# Minibinder mutations at a helical site on a Borreliella burgdorferi protein

A glutamine stands out among the leucines, isoleucines and aromatic residues of this site on the coiled-coil domain-containing protein of Borreliella burgdorferi, offering hydrogen bonds on an otherwise greasy stretch of helix. The starting design against this target is a three-helix minibinder of 63 residues. All structures and binding effects described here are computed estimates that would need confirmation by experiment.

Target sequence: MEIEKNQSEIEKNQSEIEKNQSEIEKNQSEIEKNQSEIVKKQSEIVKKQTKLKRKQLKIELEKKQLELKKIIEKQLHQLEIEFTRVCLLYEAVHYLNLKLNNYSQKKLLKFYNEILEKNNQNSCDLQTMKKYLDILEKTKTIVKLSFKNKPTYMIYYKINYPFKGFSSTLQDYYLLISDKLKQQLEQNDPTTI

Starting binder sequence: SRSIEEFFLLLTPSEMAEAFVEVGVRVGAEGLDPTLEEFMEMVRQAMARILAEKLAAEEEEGQ

Predicted complex (target, then binder):
Amino acid sequence: MEIEKNQSEIEKNQSEIEKNQSEIEKNQSEIEKNQSEIVKKQSEIVKKQTKLKRKQLKIELEKKQLELKKIIEKQLHQLEIEFTRVCLLYEAVHYLNLKLNNYSQKKLLKFYNEILEKNNQNSCDLQTMKKYLDILEKTKTIVKLSFKNKPTYMIYYKINYPFKGFSSTLQDYYLLISDKLKQQLEQNDPTTI
Amino acid sequence: SRSIEEFFLLLTPSEMAEAFVEVGVRVGAEGLDPTLEEFMEMVRQAMARILAEKLAAEEEEGQ
Repeated sequence: MEIEKNQSEIEKNQSEIEKNQSEIEKNQSEIEKNQSEIVKKQSEIVKKQTKLKRKQLKIELEKKQLELKKIIEKQLHQLEIEFTRVCLLYEAVHYLNLKLNNYSQKKLLKFYNEILEKNNQNSCDLQTMKKYLDILEKTKTIVKLSFKNKPTYMIYYKINYPFKGFSSTLQDYYLLISDKLKQQLEQNDPTTI
Repeated sequence: SRSIEEFFLLLTPSEMAEAFVEVGVRVGAEGLDPTLEEFMEMVRQAMARILAEKLAAEEEEGQ
């Protein structure tokens, strides 16, 4: 009786040990599965983060190139305005010289503004016209003459180079260069590193 | 050497206009008939000279 009871208790304990080992093995398998799923999800997160970072860098580069393009286009527009106004001043001097052999800067300004209006340009003040005259003088396109026998306010801008169609020829070259530069700006897409 | 686009960032519109007028006067005075590419290079060179003069003037004032 006592020996049979001890033998039955040993067998019961062995059965409990085997059950616990089976539960441990099952739990270990679940842990390994969960760890594998975590590693897979971490890899997917890293992949998504890398892709998002590349996309952000591309957007930032595109934004910088667009800003540079806008700055250059604004400068081209201002250059076109200034260049056109300088060329029209040359023409104003040429045509005024056909009518008069001396004049005041005020007379030249009045005539220049008539030409600007004809060409859909805003009027110009005396200081701005003097800036454009300085460009024409620095380039030796015109030469300012003073007369000993006339009042000091009487001047004449001699045309040093009688270029037939000067302003229209120069505008044609400018437009071709401007169009080429605009095309080059459009072709400058962001690059991926 | 700088491109024309780079000079648009460094020169004022008036300084760039001066470059175009300078080249136009030279073309007329010398009886040249440049291609577009030749004229564009002449303008670029004129812009380079104007920028060099501007930078030299700034250095002299900084002394």

Binder helix 1 lies against target I72, L76 and L181, and the backbone of binder F8 and L11 hydrogen-bonds to the glutamine, Q75. Helix 2 crosses target L79, F83 and I135, while helix 3 meets target Y173, I177 and K180. Mutations always refer to the binder. Each candidate is made from, and compared with, the baseline, which is the best design so far.

## The central hydrophobic patch and the helix 1 contact

Against the target, the F20M candidate is predicted to perform on par with the baseline. In helix 2, F20 rests against target L79, F83, Y174 and I177. Methionine gives up L79, reaches L170 and keeps the rest, which suggests that a flexible hydrophobic chain can stand in for the ring. The starting design remains the baseline.

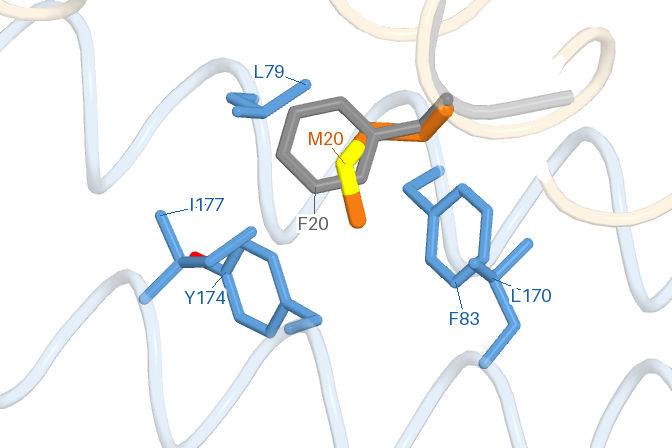
F20M is shown with target L79, F83, L170, Y174 and I177, with the old side chain in gray, the new one in orange and target residues in blue. Throughout, dashed lines are the polar contacts of just the one model drawn; the discussion ignores those that don't recur across predictions.

Consider F8H with A29R: together they hurt predicted binding. In helix 1, histidine keeps target I72, L76 and the backbone bond to Q75, but exchanges L79 and L181 for a hydrogen bond to Y173. In helix 2, R29 touches target Y161 as alanine does. The binder shifts, and its L11 loses the bond to Q75. A polar ring may suit this hydrophobic surface poorly, though the mutations are not tested separately. Neither is kept.

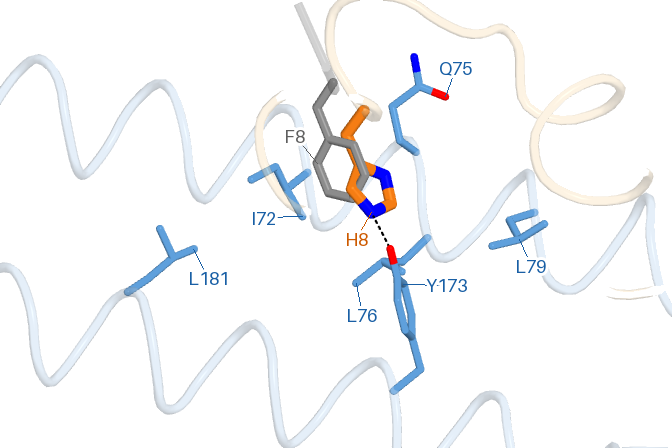
F8H is shown with target I72, Q75, L76, L79, Y173 and L181.

For I4L with A17Y, predicted binding goes down sharply. In the baseline, I4 of helix 1 touches target L181 and A17 of helix 2 sits against target F83. The candidate cannot be placed on the target with confidence, so there are no new contacts to compare. Crowding by tyrosine in a space that fits alanine is plausible but unproven, and both mutations are dropped.

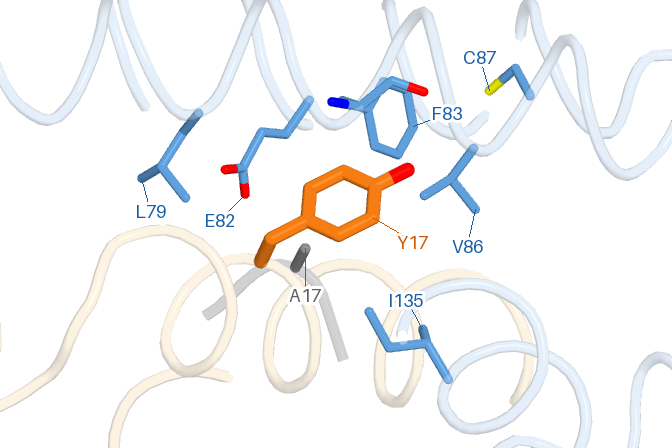
A17Y is shown with target L79, E82, F83, V86, C87 and I135.

With L9V and E22Y, computed binding comes out about equal to the baseline. Shortening L9 in helix 1 leaves it only grazing target L68, and position 22 in helix 2 makes marginal contact with target T139 as either glutamate or tyrosine. Both positions appear peripheral, and the baseline stands.

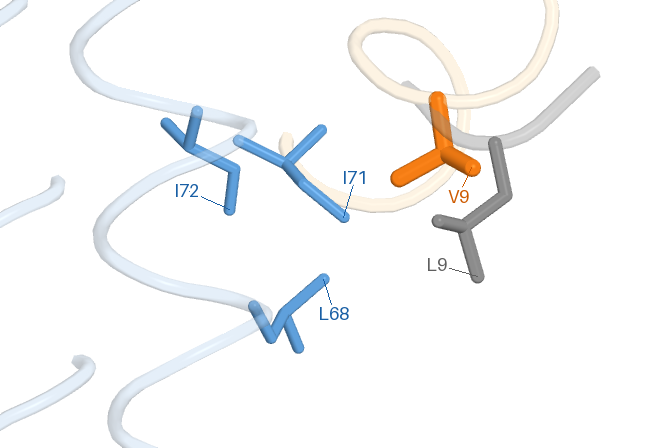
L9V is shown with target L68, I71 and I72.

## The surface around target Q75

One would expect the candidate carrying P13T and E22L to bind about as tightly as the baseline. At the start of helix 2, P13 touches target Q78, and threonine adds L79 and a hydrogen bond to E82. The backbone of binder S14 also bonds to E82, while L22 settles against target T139. These added contacts bring no clear predicted benefit, and the pair is not retained.

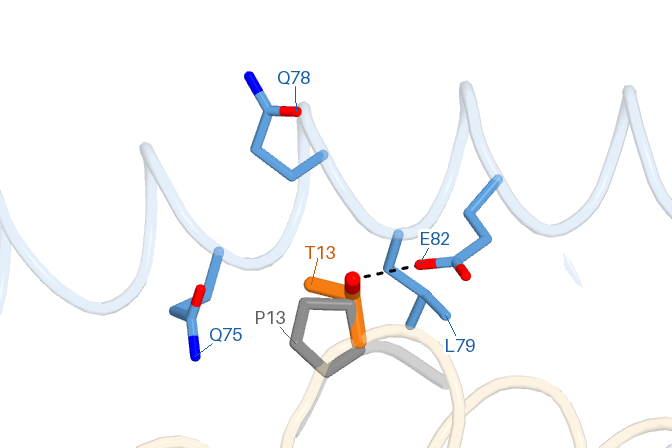
P13T is shown with target Q75, Q78, L79 and E82.

The predicted binding outcome for P13Y with M16S is a large loss relative to the baseline. Before mutation, these helix 2 residues cover target Q78 (through P13) and Q75 and L79 (through M16). Afterward, no reliable binding arrangement emerges. Serine removes most of a hydrophobic side chain and tyrosine adds bulk, so either could be responsible. The baseline is unchanged.

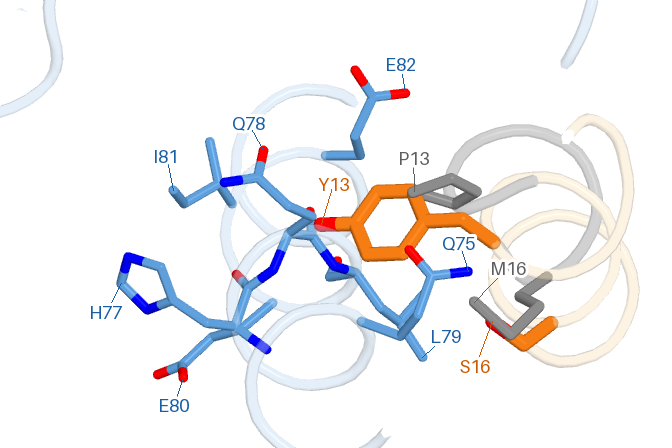
P13Y and M16S are shown with the candidate laid onto the earlier design's pose, near target Q75, Q78, L79 and E82.

The candidate combining E5Q and F8L is predicted to perform better against the target than the baseline. In helix 1, E5 touches target I72 and L181, whereas glutamine lies against L181 and hydrogen-bonds to its backbone and to Q184. L8 keeps target L76 and the backbone bond to Q75 but gives up the ring's contacts with I72, L79 and L181. Binder L9 gains target I71. The benefit could come from the neutral amide, an easier fit for leucine or both, and the pair enters the baseline.

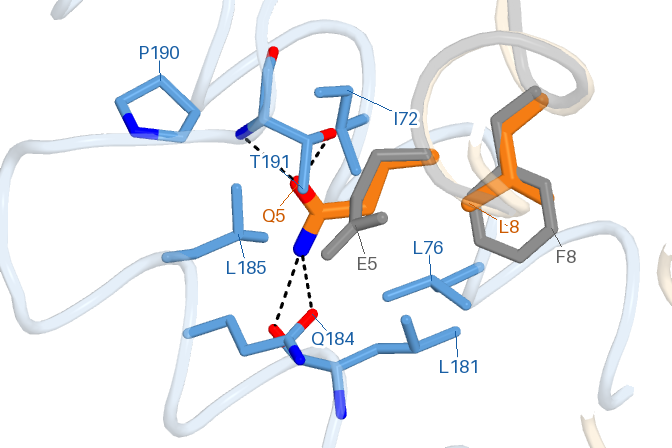
F8L and E5Q are shown with target I72, L76, L181, Q184 and L185.

Turning to L8Y, this mutation hurts predicted binding severely. Tyrosine retains target L76 and the bond to Q75 and adds I72. Elsewhere, however, binder Q5 loses its bond to target Q184, L9 loses target I71 and A17 loses target F83. A large ring with a polar tip probably disturbs how the helices sit, in keeping with the earlier histidine result. L8 stays.

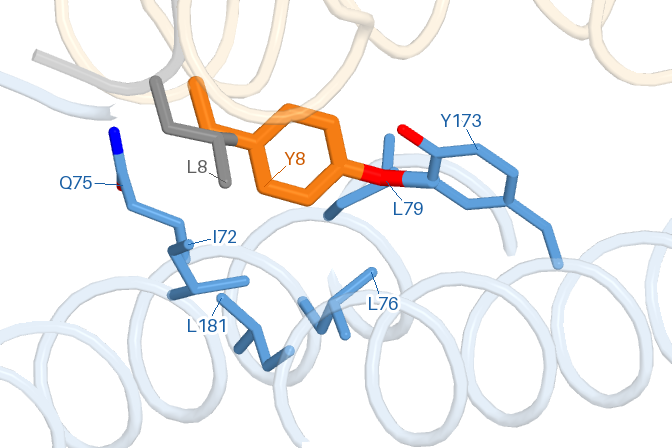
L8Y is shown with target I72, Q75, L76, L79, Y173 and L181.

## The flanks of the interface

For V25N with F39Y, modelled binding goes down. In the baseline, V25 of helix 2 meets target T141, Y161 and F166, and F39 of helix 3 meets target Y173 and I177. The candidate docks differently: N25 has no stable partner, while Y39 lies among target E91, H94, Y95 and L98 and hydrogen-bonds to H94. Both mutations add polarity to hydrophobic contacts, which may disfavor the original placement. Neither is carried forward.

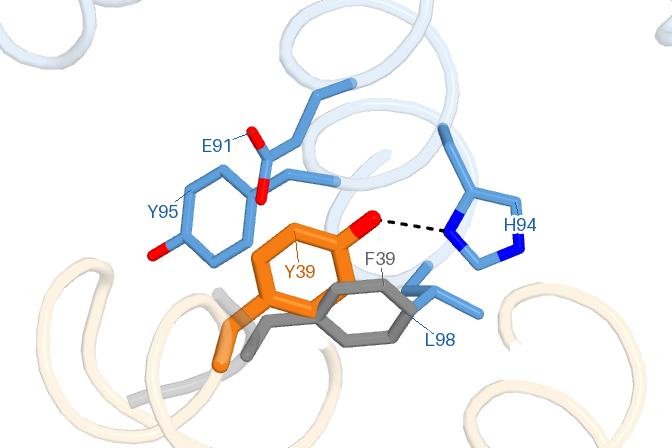
F39Y is shown with the old binder laid onto the new pose, beside target E91, H94, Y95 and L98.

With Q5K and E18L, predicted binding comes out level with the baseline. Lysine keeps contact with target L181 but loses the glutamine's hydrogen bonds. In helix 2, L18 adds target K138 to the existing I135 contact, while binder A17 and V21 lose target F83 and F20 loses target L79. Gains and losses may offset each other, and the baseline holds.

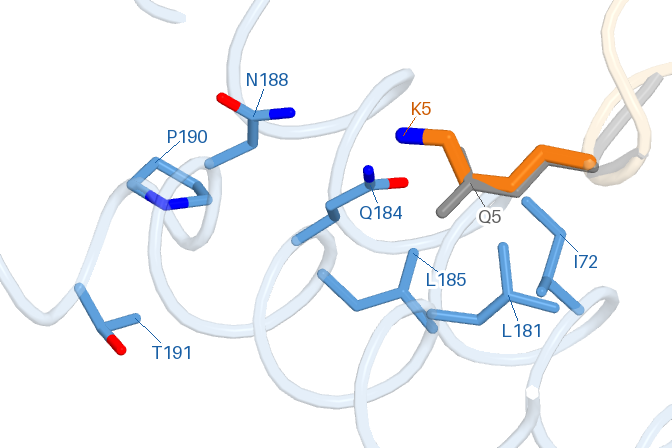
Q5K is shown with target I72, L181, Q184 and L185.

The L8V candidate would be expected to bind about as tightly as the baseline. Valine touches target I72 and Q75 in place of L76 and preserves the backbone bond to Q75, while binder S14 loses target K131. Position 8 thus seems to accept either compact aliphatic side chain. Leucine is retained.

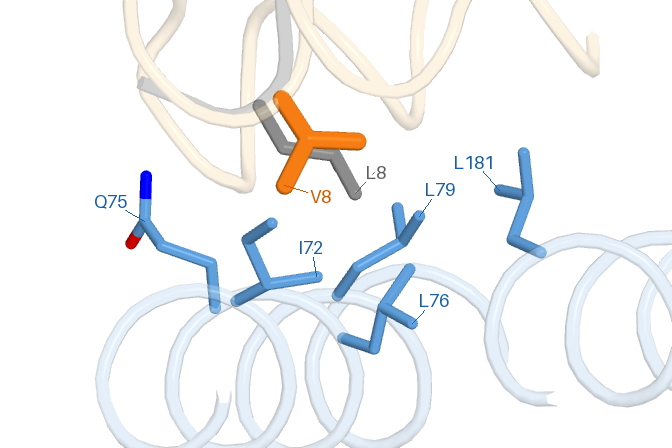
L8V is shown with target I72, Q75, L76, L79 and L181.

For M40E, the computed binding outcome is a gain over the baseline. Like methionine, this helix 3 glutamate lies against target I177 and K180, but it also forms a salt bridge with K180. The charge pairing is the likely source of the gain. Binder L8 also picks up side-chain contact with target Q75, although S14, F20 and V21 lose target K131, L79 and F83, respectively. M40E joins the baseline.

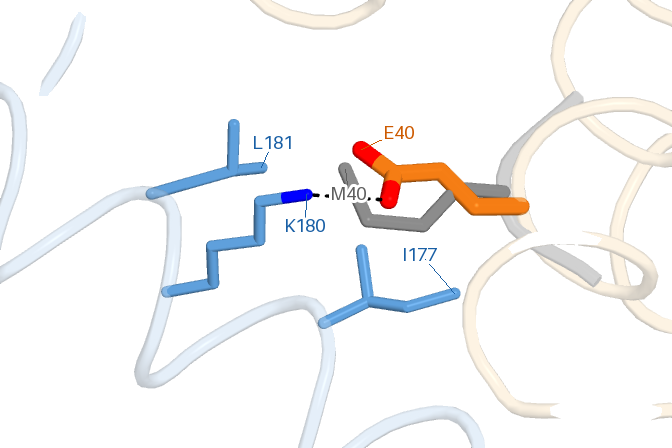
M40E is shown with target I177, K180 and L181.

## The binding face of helix 2

Against the target, the candidate with P13E and F20L is predicted to perform far worse than the baseline. Position 13 still touches target Q78 and E82, but now places a negative charge close to that of E82. L20 keeps target F83 and Y174 and trades I177 for L79. Binder V21 regains F83, while L8, A17 and L36 lose packing against target Q75, F83 and I177, respectively. Charge repulsion and a shorter reach at position 20 may both contribute, and the pair is discarded.

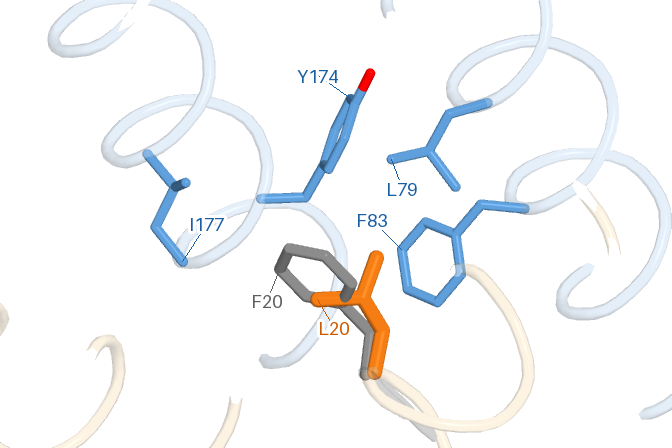
F20L is shown with target L79, F83, Y174 and I177.

Consider G24Y, which hurts modelled binding. Glycine only brushes target F163, F166 and L170, whereas tyrosine makes firm contact with F163 and L170. Binder M16, F20 and V21 gain target Q75, L79 and F83, respectively, but L8, L9 and V25 lose packing against target Q75, I72 and F166. The added bulk may reseat the binder less favorably, though these mixed changes give no clear explanation. Glycine stays.

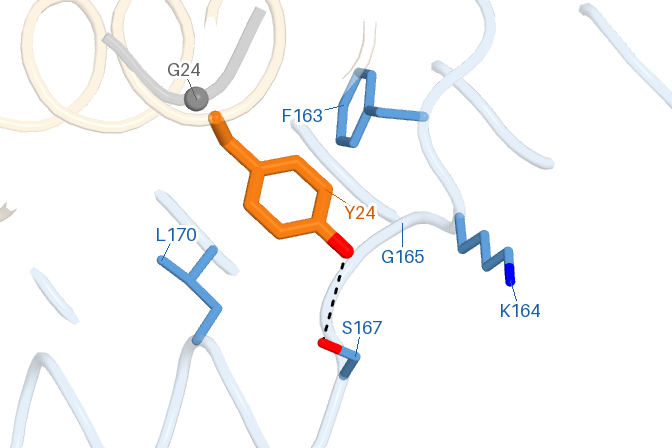
G24Y is shown with target F163, K164, G165, S167 and L170.

For M16L with E18M, predicted binding goes up. L16 keeps the contact with target L79, M18 extends from target I135 to K138, and binder L8 loses its packing against Q75. Leucine may fit L79 more snugly, and methionine may suit I135 and the aliphatic stem of K138. Neither can be credited alone, particularly since L18 reaches the same residues without a net gain when paired with Q5K. Both mutations enter the baseline.

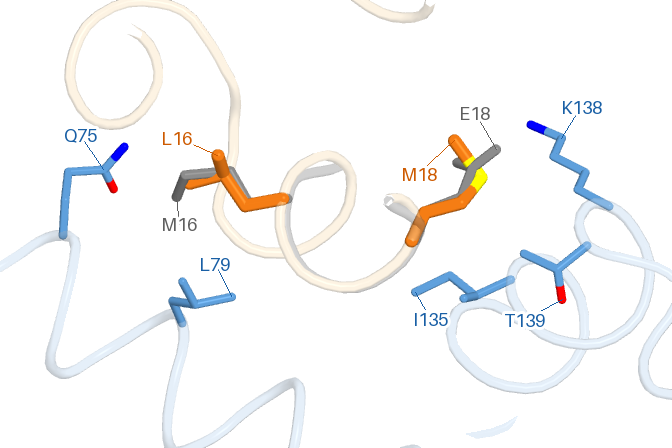
E18M and M16L are shown with target Q75, L79, I135, K138 and T139.

With L16F, computed binding comes out far weaker than for the baseline. Phenylalanine still touches target L79, but target Q75 loses both its hydrogen bond to the binder's L11 backbone and its contact with P13. Binder Q5 regains target L181 and a bond to Q184, which evidently does not compensate. The rigid ring probably pushes the neighboring loop away from Q75, and L16 is kept.

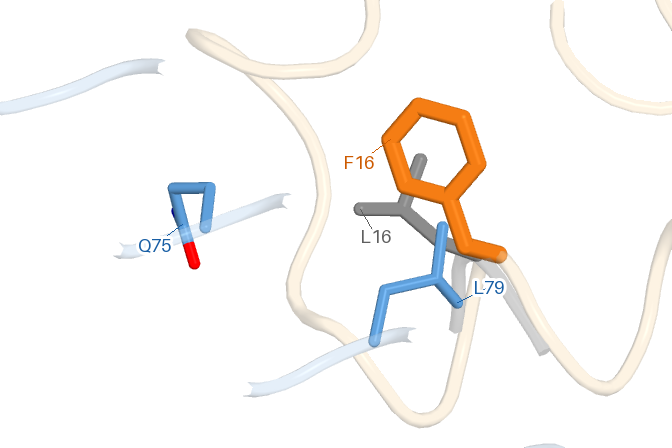
L16F is shown with target Q75 and L79.

One would expect the S14L candidate to bind the target about as tightly as the baseline. Serine hydrogen-bonds to target E82, whereas leucine lies against E82, K131, Y132 and I135, and binder P13 loses its contact with E82. Broader packing seems roughly to replace the hydrogen bond. The baseline keeps serine.

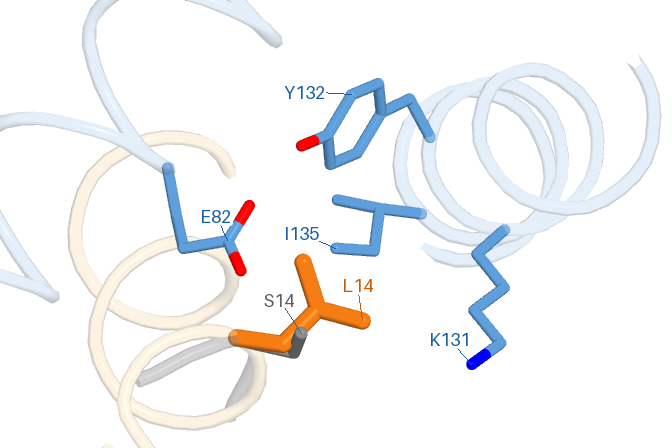
S14L is shown with target E82, K131, Y132 and I135.

## The interface as a whole

The best design overall carries E5Q, F8L, M16L, E18M and M40E. It is predicted to bind far better than the starting design, and its interface is modelled with confidence.

Final binder sequence: SRSIQEFLLLLTPSELAMAFVEVGVRVGAEGLDPTLEEFEEMVRQAMARILAEKLAAEEEEGQ

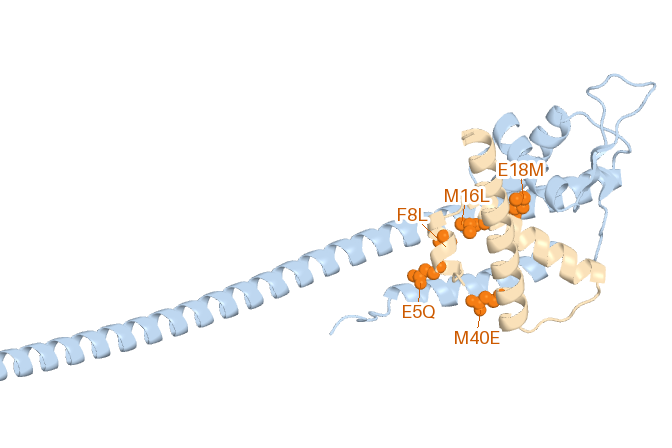
The final complex is shown with the target in pale blue, the binder in pale orange and the side chains that differ from the start as orange spheres.

The predictions favor a hydrophobic face on helix 2, with L16 on target L79, a small A17 on F83, M18 on I135 and K138, and V25 on T141, Y161 and F166. Phenylalanine or methionine at position 20 spans target F83, Y174 and I177. On helix 1, they favor leucine or valine at position 8, with the backbone of residues 8 and 11 bonded to target Q75. Glutamine at position 5 belongs to a favorable pair, although its hydrogen bonds do not persist in the final model. On helix 3, F39 covers target Y173 and I177, and glutamate at position 40 pairs with target K180, the only predicted gain traced to a single mutation.

The predictions disfavor tyrosine at positions 8 and 24 and phenylalanine at position 16. Paired mutations argue less directly against a large residue at 17, tyrosine or a negative charge at 13, and added polarity at 16, 25 or 39. Extra contacts alone are a poor guide, as the neutral candidates at positions 13, 14 and 22 show. Overall, the predictions favor hydrophobic side chains sized to their space, intact backbone bonds to target Q75 and a complementary charge beside target K180.